Editing a nanobody against a Streptacidiphilus cupin

The starting design was a 114-residue nanobody (VHH) that did not settle into any reliable position on its target, a cupin from Streptacidiphilus. All structures and effects on binding described here came from computation, and none was measured in an experiment.

Target sequence: MHELPLVAATQLQQARSSSHGRASRLLLHMNMLRTSLIALTKGSVLDEHEAPHAGTLQVLEGKIRLSAESGATLELAAGELAEVPQERHDLLAISDAVVLLTTVTGVSGPEF

Starting nanobody sequence: QVQLVESGGGLVQAEGSLRLSCLVSGDYTDILAMGWYRQAPGKQREFVARINDEDRIDYADSVRGRFTISKDNSKKTLYLQMGSLQPEDTAVYYCRLEADGSYWGQGTQVTVSS

A model of the two together, with the target as the first chain:
Amino acid sequence: MHELPLVAATQLQQARSSSHGRASRLLLHMNMLRTSLIALTKGSVLDEHEAPHAGTLQVLEGKIRLSAESGATLELAAGELAEVPQERHDLLAISDAVVLLTTVTGVSGPEF
Amino acid sequence: QVQLVESGGGLVQAEGSLRLSCLVSGDYTDILAMGWYRQAPGKQREFVARINDEDRIDYADSVRGRFTISKDNSKKTLYLQMGSLQPEDTAVYYCRLEADGSYWGQGTQVTVSS
Repeated sequence: MHELPLVAATQLQQARSSSHGRASRLLLHMNMLRTSLIALTKGSVLDEHEAPHAGTLQVLEGKIRLSAESGATLELAAGELAEVPQERHDLLAISDAVVLLTTVTGVSGPEF
Repeated sequence: QVQLVESGGGLVQAEGSLRLSCLVSGDYTDILAMGWYRQAPGKQREFVARINDEDRIDYADSVRGRFTISKDNSKKTLYLQMGSLQPEDTAVYYCRLEADGSYWGQGTQVTVSS
């Protein structure tokens, strides 16, 4: 069990002291399912080159903007949840922000 | 409508220096951050440096201590002072503006010879 408000406060403090403006912590790793808490300082960008097979993004604190390579954008604030785009995308912190990212990885092949 | 034009790239020997400039023009609002990214041949684009609207500055570990980002708001220009250049710094350098949208320049080539 993880106390998300405590983890969020800790990771945000670490993001503020980081040269990249970002700090993340893997909270759950259940086979192909991963849940990470990611803190970003205002103006920081998390640039994803490949979309996961599936994923969700929940904002715990602050405000972020998701931008897909296609040009589509979506802004999320604390308490909001969205799917991760299935195309190349990035995540911009509009304010100091903390998000919970859950992804499914390692799924492959055309096999049923 | 928003345009970012990089300049100052070129060929330089190892241990040399270059100063990149990025002139920003057009209509945009709500500046959040400005920064530099680079892409070497056959590699993914990577973050180099960023300055946000509260003047917090972030650098990639590979350039910290050698590169300095700065801006001149009166000239609407972002700078990257690059020192102690090495062949692995060879790349196309891109300016990026995060505002009411995300905007990119066309890039300027930096080539560092050994």

Residues are numbered sequentially along each chain, without an antibody numbering scheme. Every edit was made in the nanobody, and each variant was compared with the parent sequence, meaning the best design up to that point.

Arg50Pro, in CDR2, was predicted to destabilize the complex. Proline removes a positive charge and restricts the backbone, but neither version had a dependable pose, so no contact could explain the result. Arg50 was kept.

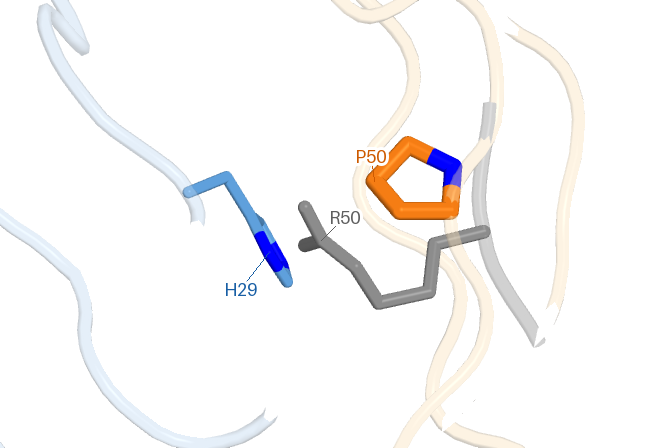
Arg50Pro near target His29, with the old binder overlaid on the new pose, the old side chain gray, the new one orange and target residues blue. Dashes in these pictures mark polar contacts in a single prediction; the description keeps to bonds found in a majority of the models.

Asp58Ala, also in CDR2, gave a predicted loss. It reduced an acidic side chain to a methyl group, and the nanobody's placement remained uncertain. The edit was dropped.

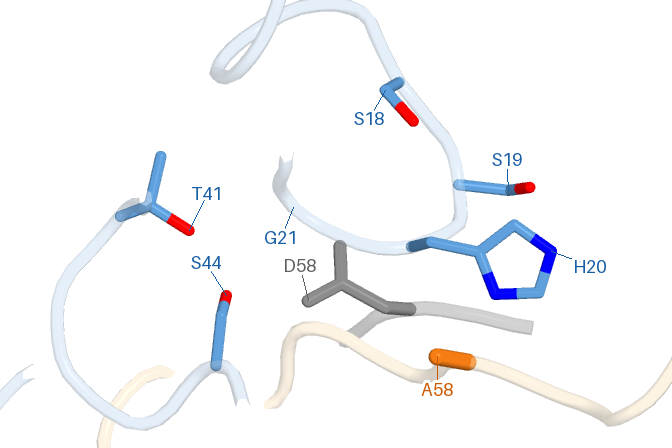
Asp58Ala with target Ser19, His20, Thr41 and Ser44.

Ala33Thr in CDR1, combined with Arg50Thr and Arg56Leu in CDR2, was predicted to destabilize the complex. Two positive charges went at once, but with no settled interface the effect could not be traced to any one edit. None was retained.

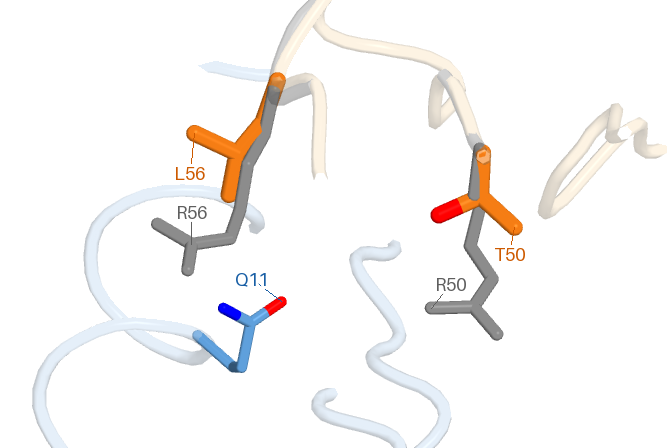
Arg56Leu and Arg50Thr with target Gln11, the old binder overlaid on the new pose.

For Ala99Glu, in CDR3, the prediction was a loss. The edit placed a new acid between the nanobody's Glu98 and Asp100, although the unresolved pose left it unclear whether that mattered. Ala99 stayed.

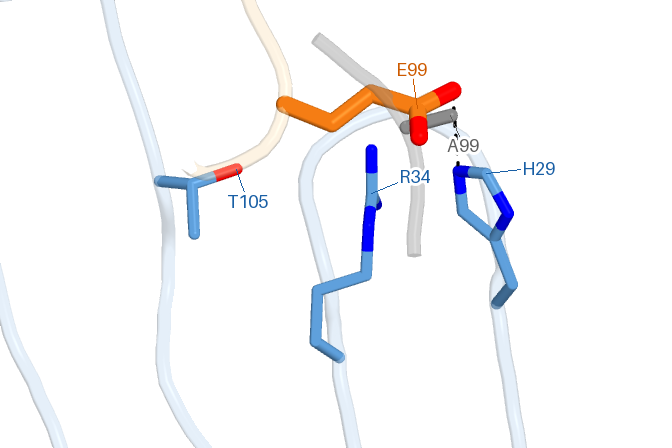
Ala99Glu with target His29, Arg34 and Thr105, the old binder overlaid on the new pose.

Tyr59Arg, in CDR2, left predicted stability about the same. Trading an aromatic ring for a positive charge did not define a binding site, and the parent sequence was unchanged.

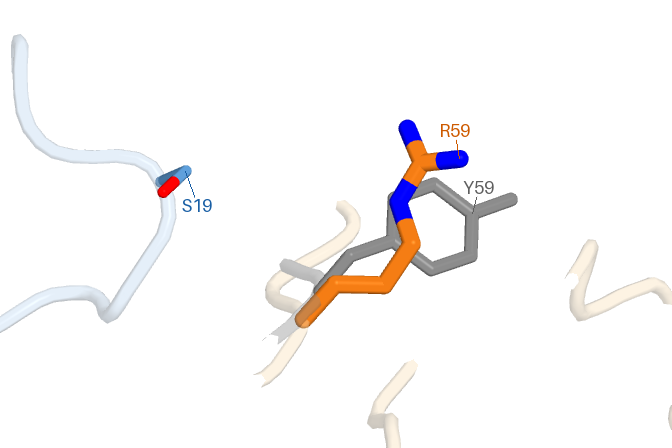
Tyr59Arg with target Ser19.

Glu98Val, in CDR3, came out as a predicted loss. A short, branched hydrophobic residue replaced the acid, with no trustworthy contacts before or after. It was not carried forward.

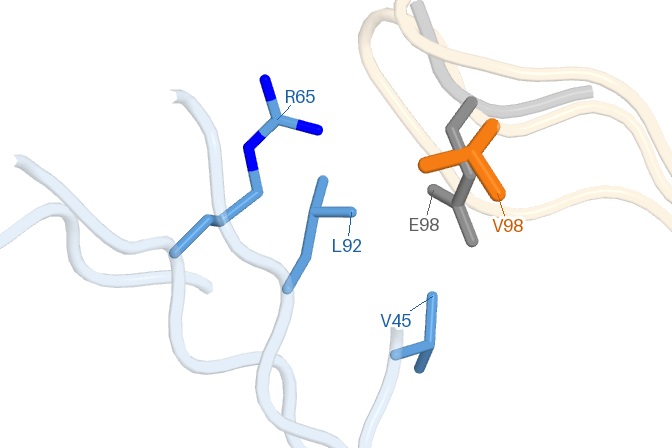
Glu98Val with target Val45, Arg65 and Leu92.

Arg50Leu, Arg56Ser and Glu98Lys together were predicted to destabilize the complex. They stripped two positive charges from CDR2 and reversed a charge in CDR3, yet the nanobody still had no clear site. All three were discarded.

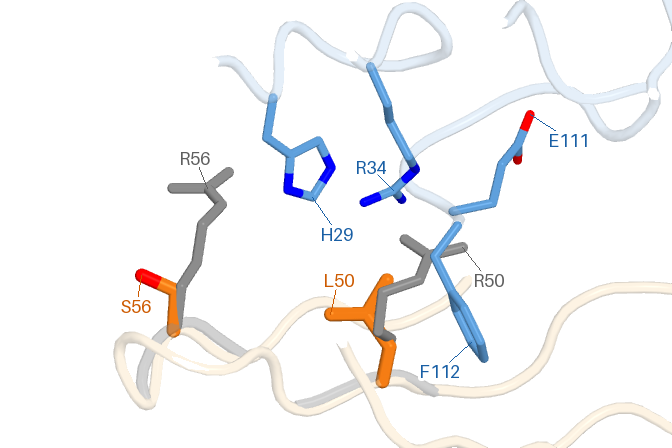
Arg50Leu and Arg56Ser with target His29, Arg34, Glu111 and Phe112, the old binder overlaid on the new pose.

Combining Leu32Trp in CDR1 with Arg50Thr and Tyr59Gln produced a predicted loss. Tryptophan offered more surface to bury, but no reliable interface formed, and the separate effects were unknown. The starting design remained the parent sequence.

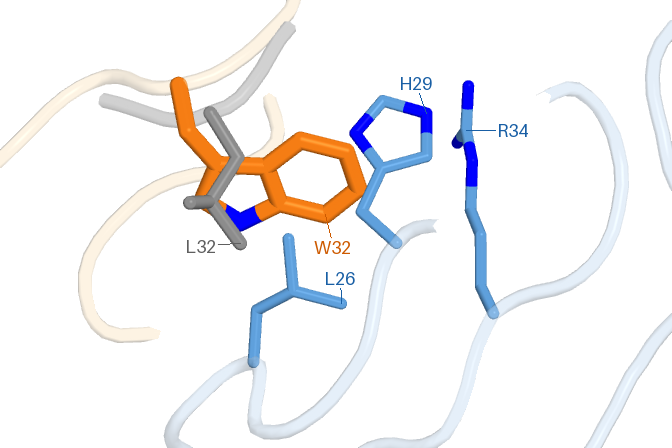
Leu32Trp with target Leu26, His29 and Arg34, the old binder overlaid on the new pose.

Asp53Asn and Arg56Leu in CDR2, with Gly101Asp in CDR3, were predicted to destabilize the complex. The set redistributed charge and removed a flexible glycine. The pose was too uncertain to suggest a cause, and the edits were set aside.

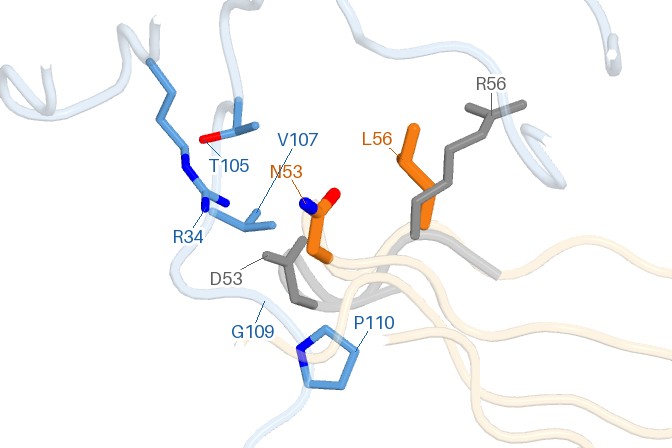
Asp53Asn and Arg56Leu with target Arg34, Thr105, Val107 and Pro110, the old binder overlaid on the new pose.

Asp58Ser and Tyr59Phe in CDR2, with Arg96Lys in CDR3, amounted to a predicted loss. These fairly mild substitutions left no dependable contacts to interpret and were not adopted.

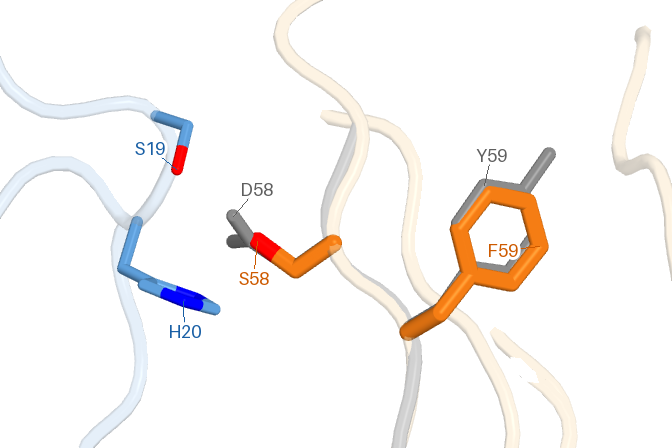
Asp58Ser and Tyr59Phe with target Ser19 and His20, the old binder overlaid on the new pose.

Asn52Thr, in CDR2, brought a large predicted gain. The nanobody now took a well-defined pose, with Thr52 resting against target Gly43. Glycine leaves the backbone of that strand exposed, and a compact, branched threonine may have fitted over it better than asparagine's polar amide. Around it, the nanobody's Arg50 lay against target Val45 and formed a salt bridge with target Asp47, while its Arg96 paired with target Asp90. This variant became the parent sequence.

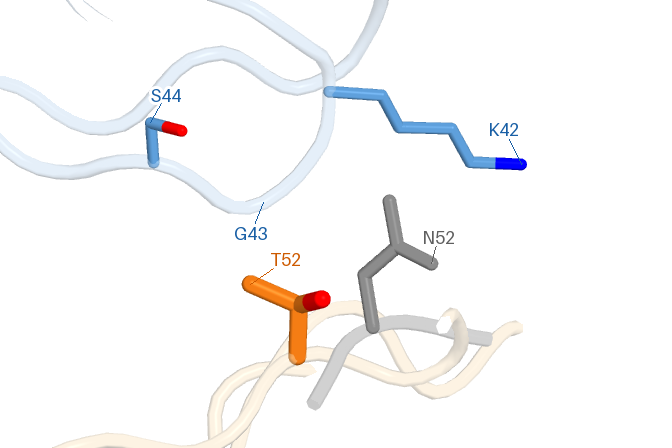
Asn52Thr with target Lys42, Gly43 and Ser44.

Ala33Gly, Arg50Lys and Asp100Tyr were together predicted to destabilize the complex severely, and the defined pose disappeared. In the parent sequence, Ala33 had grazed target Gly43, Arg50 had engaged target Val45 and Asp47, and Asp100 had made a backbone hydrogen bond to target Arg65. Lysine keeps the charge but lacks arginine's flat, branched hydrogen-bonding group, and tyrosine adds considerable bulk. Any of the three could have contributed, and none was kept.

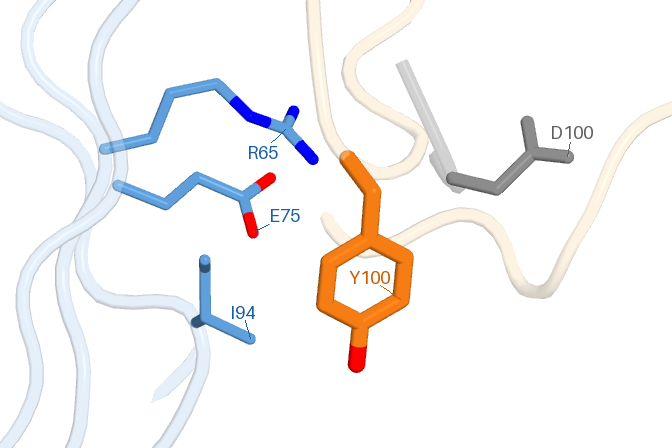
Asp100Tyr with target Arg65, Glu75 and Ile94, the variant overlaid on the earlier pose.

Ile57Ala in CDR2, with Arg96Leu and Asp100Ser in CDR3, led to a large predicted loss. The pose again became unreliable. Ile57 had only brushed target Ser19, whereas Arg96 had formed a salt bridge with target Asp90 that leucine cannot make. That was a plausible cause, but it could not be separated from the other edits, including the change at Asp100 beside target Arg65. The parent sequence stood.

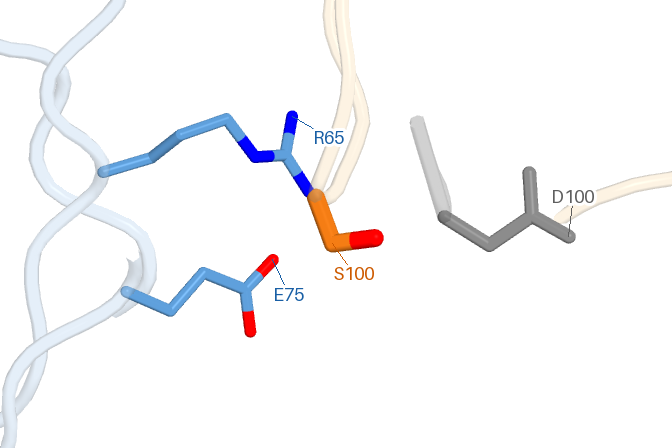
Asp100Ser with target Arg65 and Glu75, the variant overlaid on the earlier pose.

Ser102Asp alone, in CDR3, was predicted to destabilize the complex sharply. Ser102 had made only glancing contact with target Arg65, and an acid might have been expected to suit that neighbor. Instead the nanobody lost its defined placement, which so light a contact did not explain. The variant was rejected.

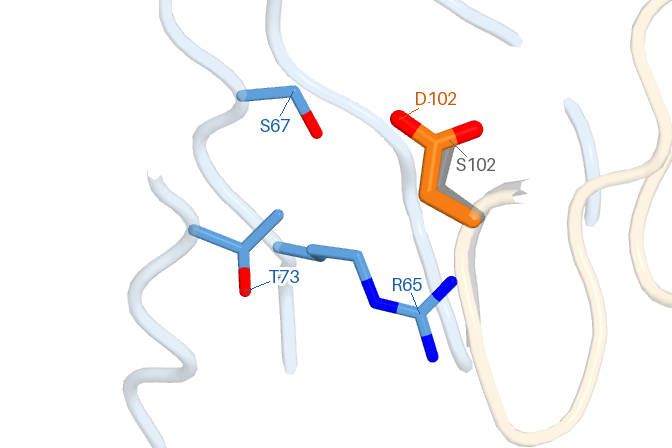
Ser102Asp with target Arg65, Ser67 and Thr73, the variant overlaid on the earlier pose.

Glu98Met was predicted to stabilize the complex. Glu98 had formed a salt bridge with target Arg65, but it also sat close to the like charge of target Asp90 and pressed against hydrophobic target Leu92. Methionine kept the Leu92 contact while giving up both charge interactions, and the nanobody's Arg56 gained a hydrogen bond to target Thr41. A long, neutral side chain probably suited this mixed patch well enough to outweigh the lost bridge. Removing the acid was not sufficient in general, since the shorter valine had given a predicted loss, albeit before Thr52 was present. Met98 joined the parent sequence.

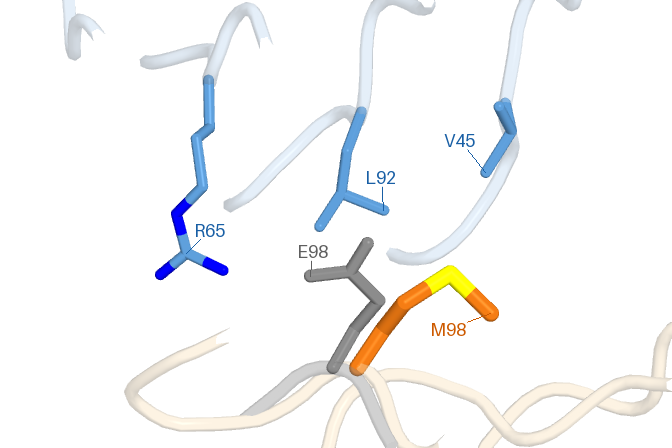
Glu98Met with target Val45, Arg65 and Leu92.

With Asp100Thr, the result was a predicted loss. The backbone hydrogen bond to target Arg65 survived, so the contacts did not account for the difference. Aspartate may have offered longer-range attraction to that arginine or supported the loop's shape. Asp100 was retained.

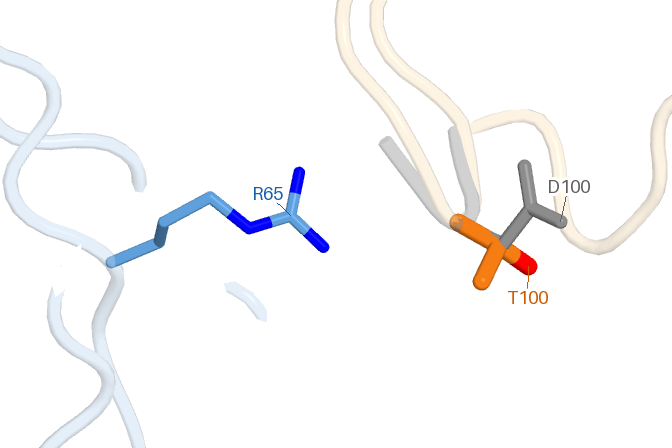
Asp100Thr with target Arg65.

Asp58His made essentially no difference to predicted stability. Asp58 had lain against target His20, hydrogen-bonded to it and formed a salt bridge with target Arg22. Histidine exchanged those polar bonds for broader packing across target Ser19, His20 and Ser44, while the nanobody's Arg56 lost its hydrogen bond to the backbone of target Ser18 and its contact with target Gly21. The changes apparently offset one another, and Asp58 remained.

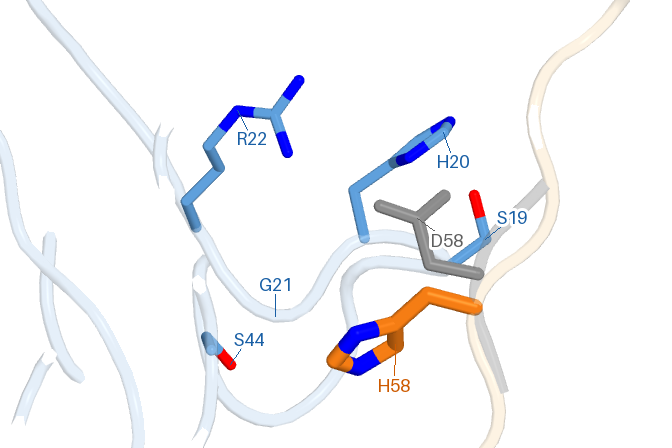
Asp58His with target Ser19, His20, Gly21, Arg22 and Ser44.

Glu54Asp and Ile57Thr in CDR2, together with Ser102Asp, yielded a predicted gain. Shortening residue 54 removed a faint contact with target Lys42, Thr57 skimmed target Ser19 as isoleucine had, and Asp102 lightly touched target Arg65 and Ser67. The nanobody's Arg56 let go of target Ser18 and Gly21 and gained a hydrogen bond to the backbone of target Lys42. That shift may have helped, but no single edit could be credited. Ser102Asp had given a large predicted loss when Glu98 was present, so its effect seemed to depend on context, perhaps because Met98 left fewer acids crowded in CDR3. All three edits were carried forward.

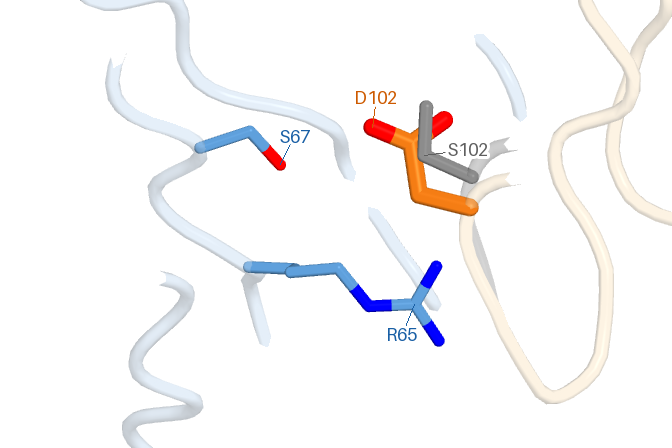
Ser102Asp with target Arg65 and Ser67.

This variant was the best overall, with a large predicted gain over the starting design and a confidently modelled interface. It carried Asn52Thr, Glu54Asp, Ile57Thr, Glu98Met and Ser102Asp.

Final nanobody sequence: QVQLVESGGGLVQAEGSLRLSCLVSGDYTDILAMGWYRQAPGKQREFVARITDDDRTDYADSVRGRFTISKDNSKKTLYLQMGSLQPEDTAVYYCRLMADGDYWGQGTQVTVSS

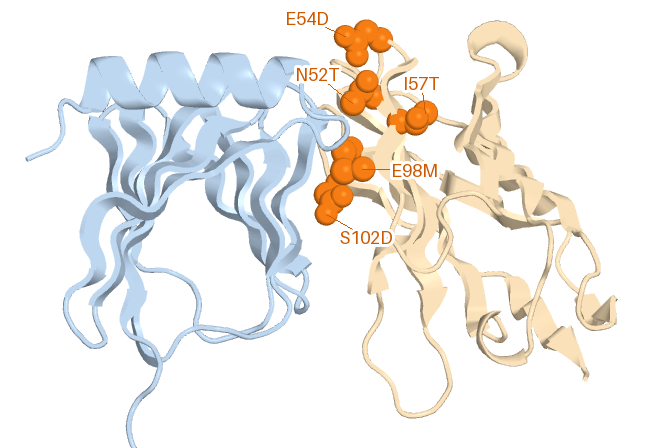
The whole final complex, with the target pale blue, the nanobody pale orange and side chains differing from the start as orange spheres.

The predictions favored a binder that covered the target's strands around Gly43, Val45 and Leu92 and met the surrounding charges with complementary ones. The best-supported choices were a compact threonine at nanobody position 52, over target Gly43, and a long, neutral methionine at 98, against target Leu92. Nanobody Leu32 extended this packing to target Lys42, Leu92 and Ile94. Arginines at 50 and 96 paired with target Asp47 and Asp90, although Arg50 also sat near the like charge of target Arg22, and Arg56 hydrogen-bonded to target Thr41 and the Lys42 backbone. Position 58 accepted either aspartate or histidine beside target His20. Backbone hydrogen bonds linked nanobody Ala99 and Asp100 to target Arg65, with aspartate preferred to threonine at 100, and framework Gln44 and Arg45 engaged target Arg88.

The predictions argued against an acid at 98 near target Asp90, and against adding Asp102 alone while that acid remained. They also favored keeping the three interface arginines, since every variant that replaced one gave a predicted loss, though only Arg50 was ever edited on its own, and then before a reliable pose existed.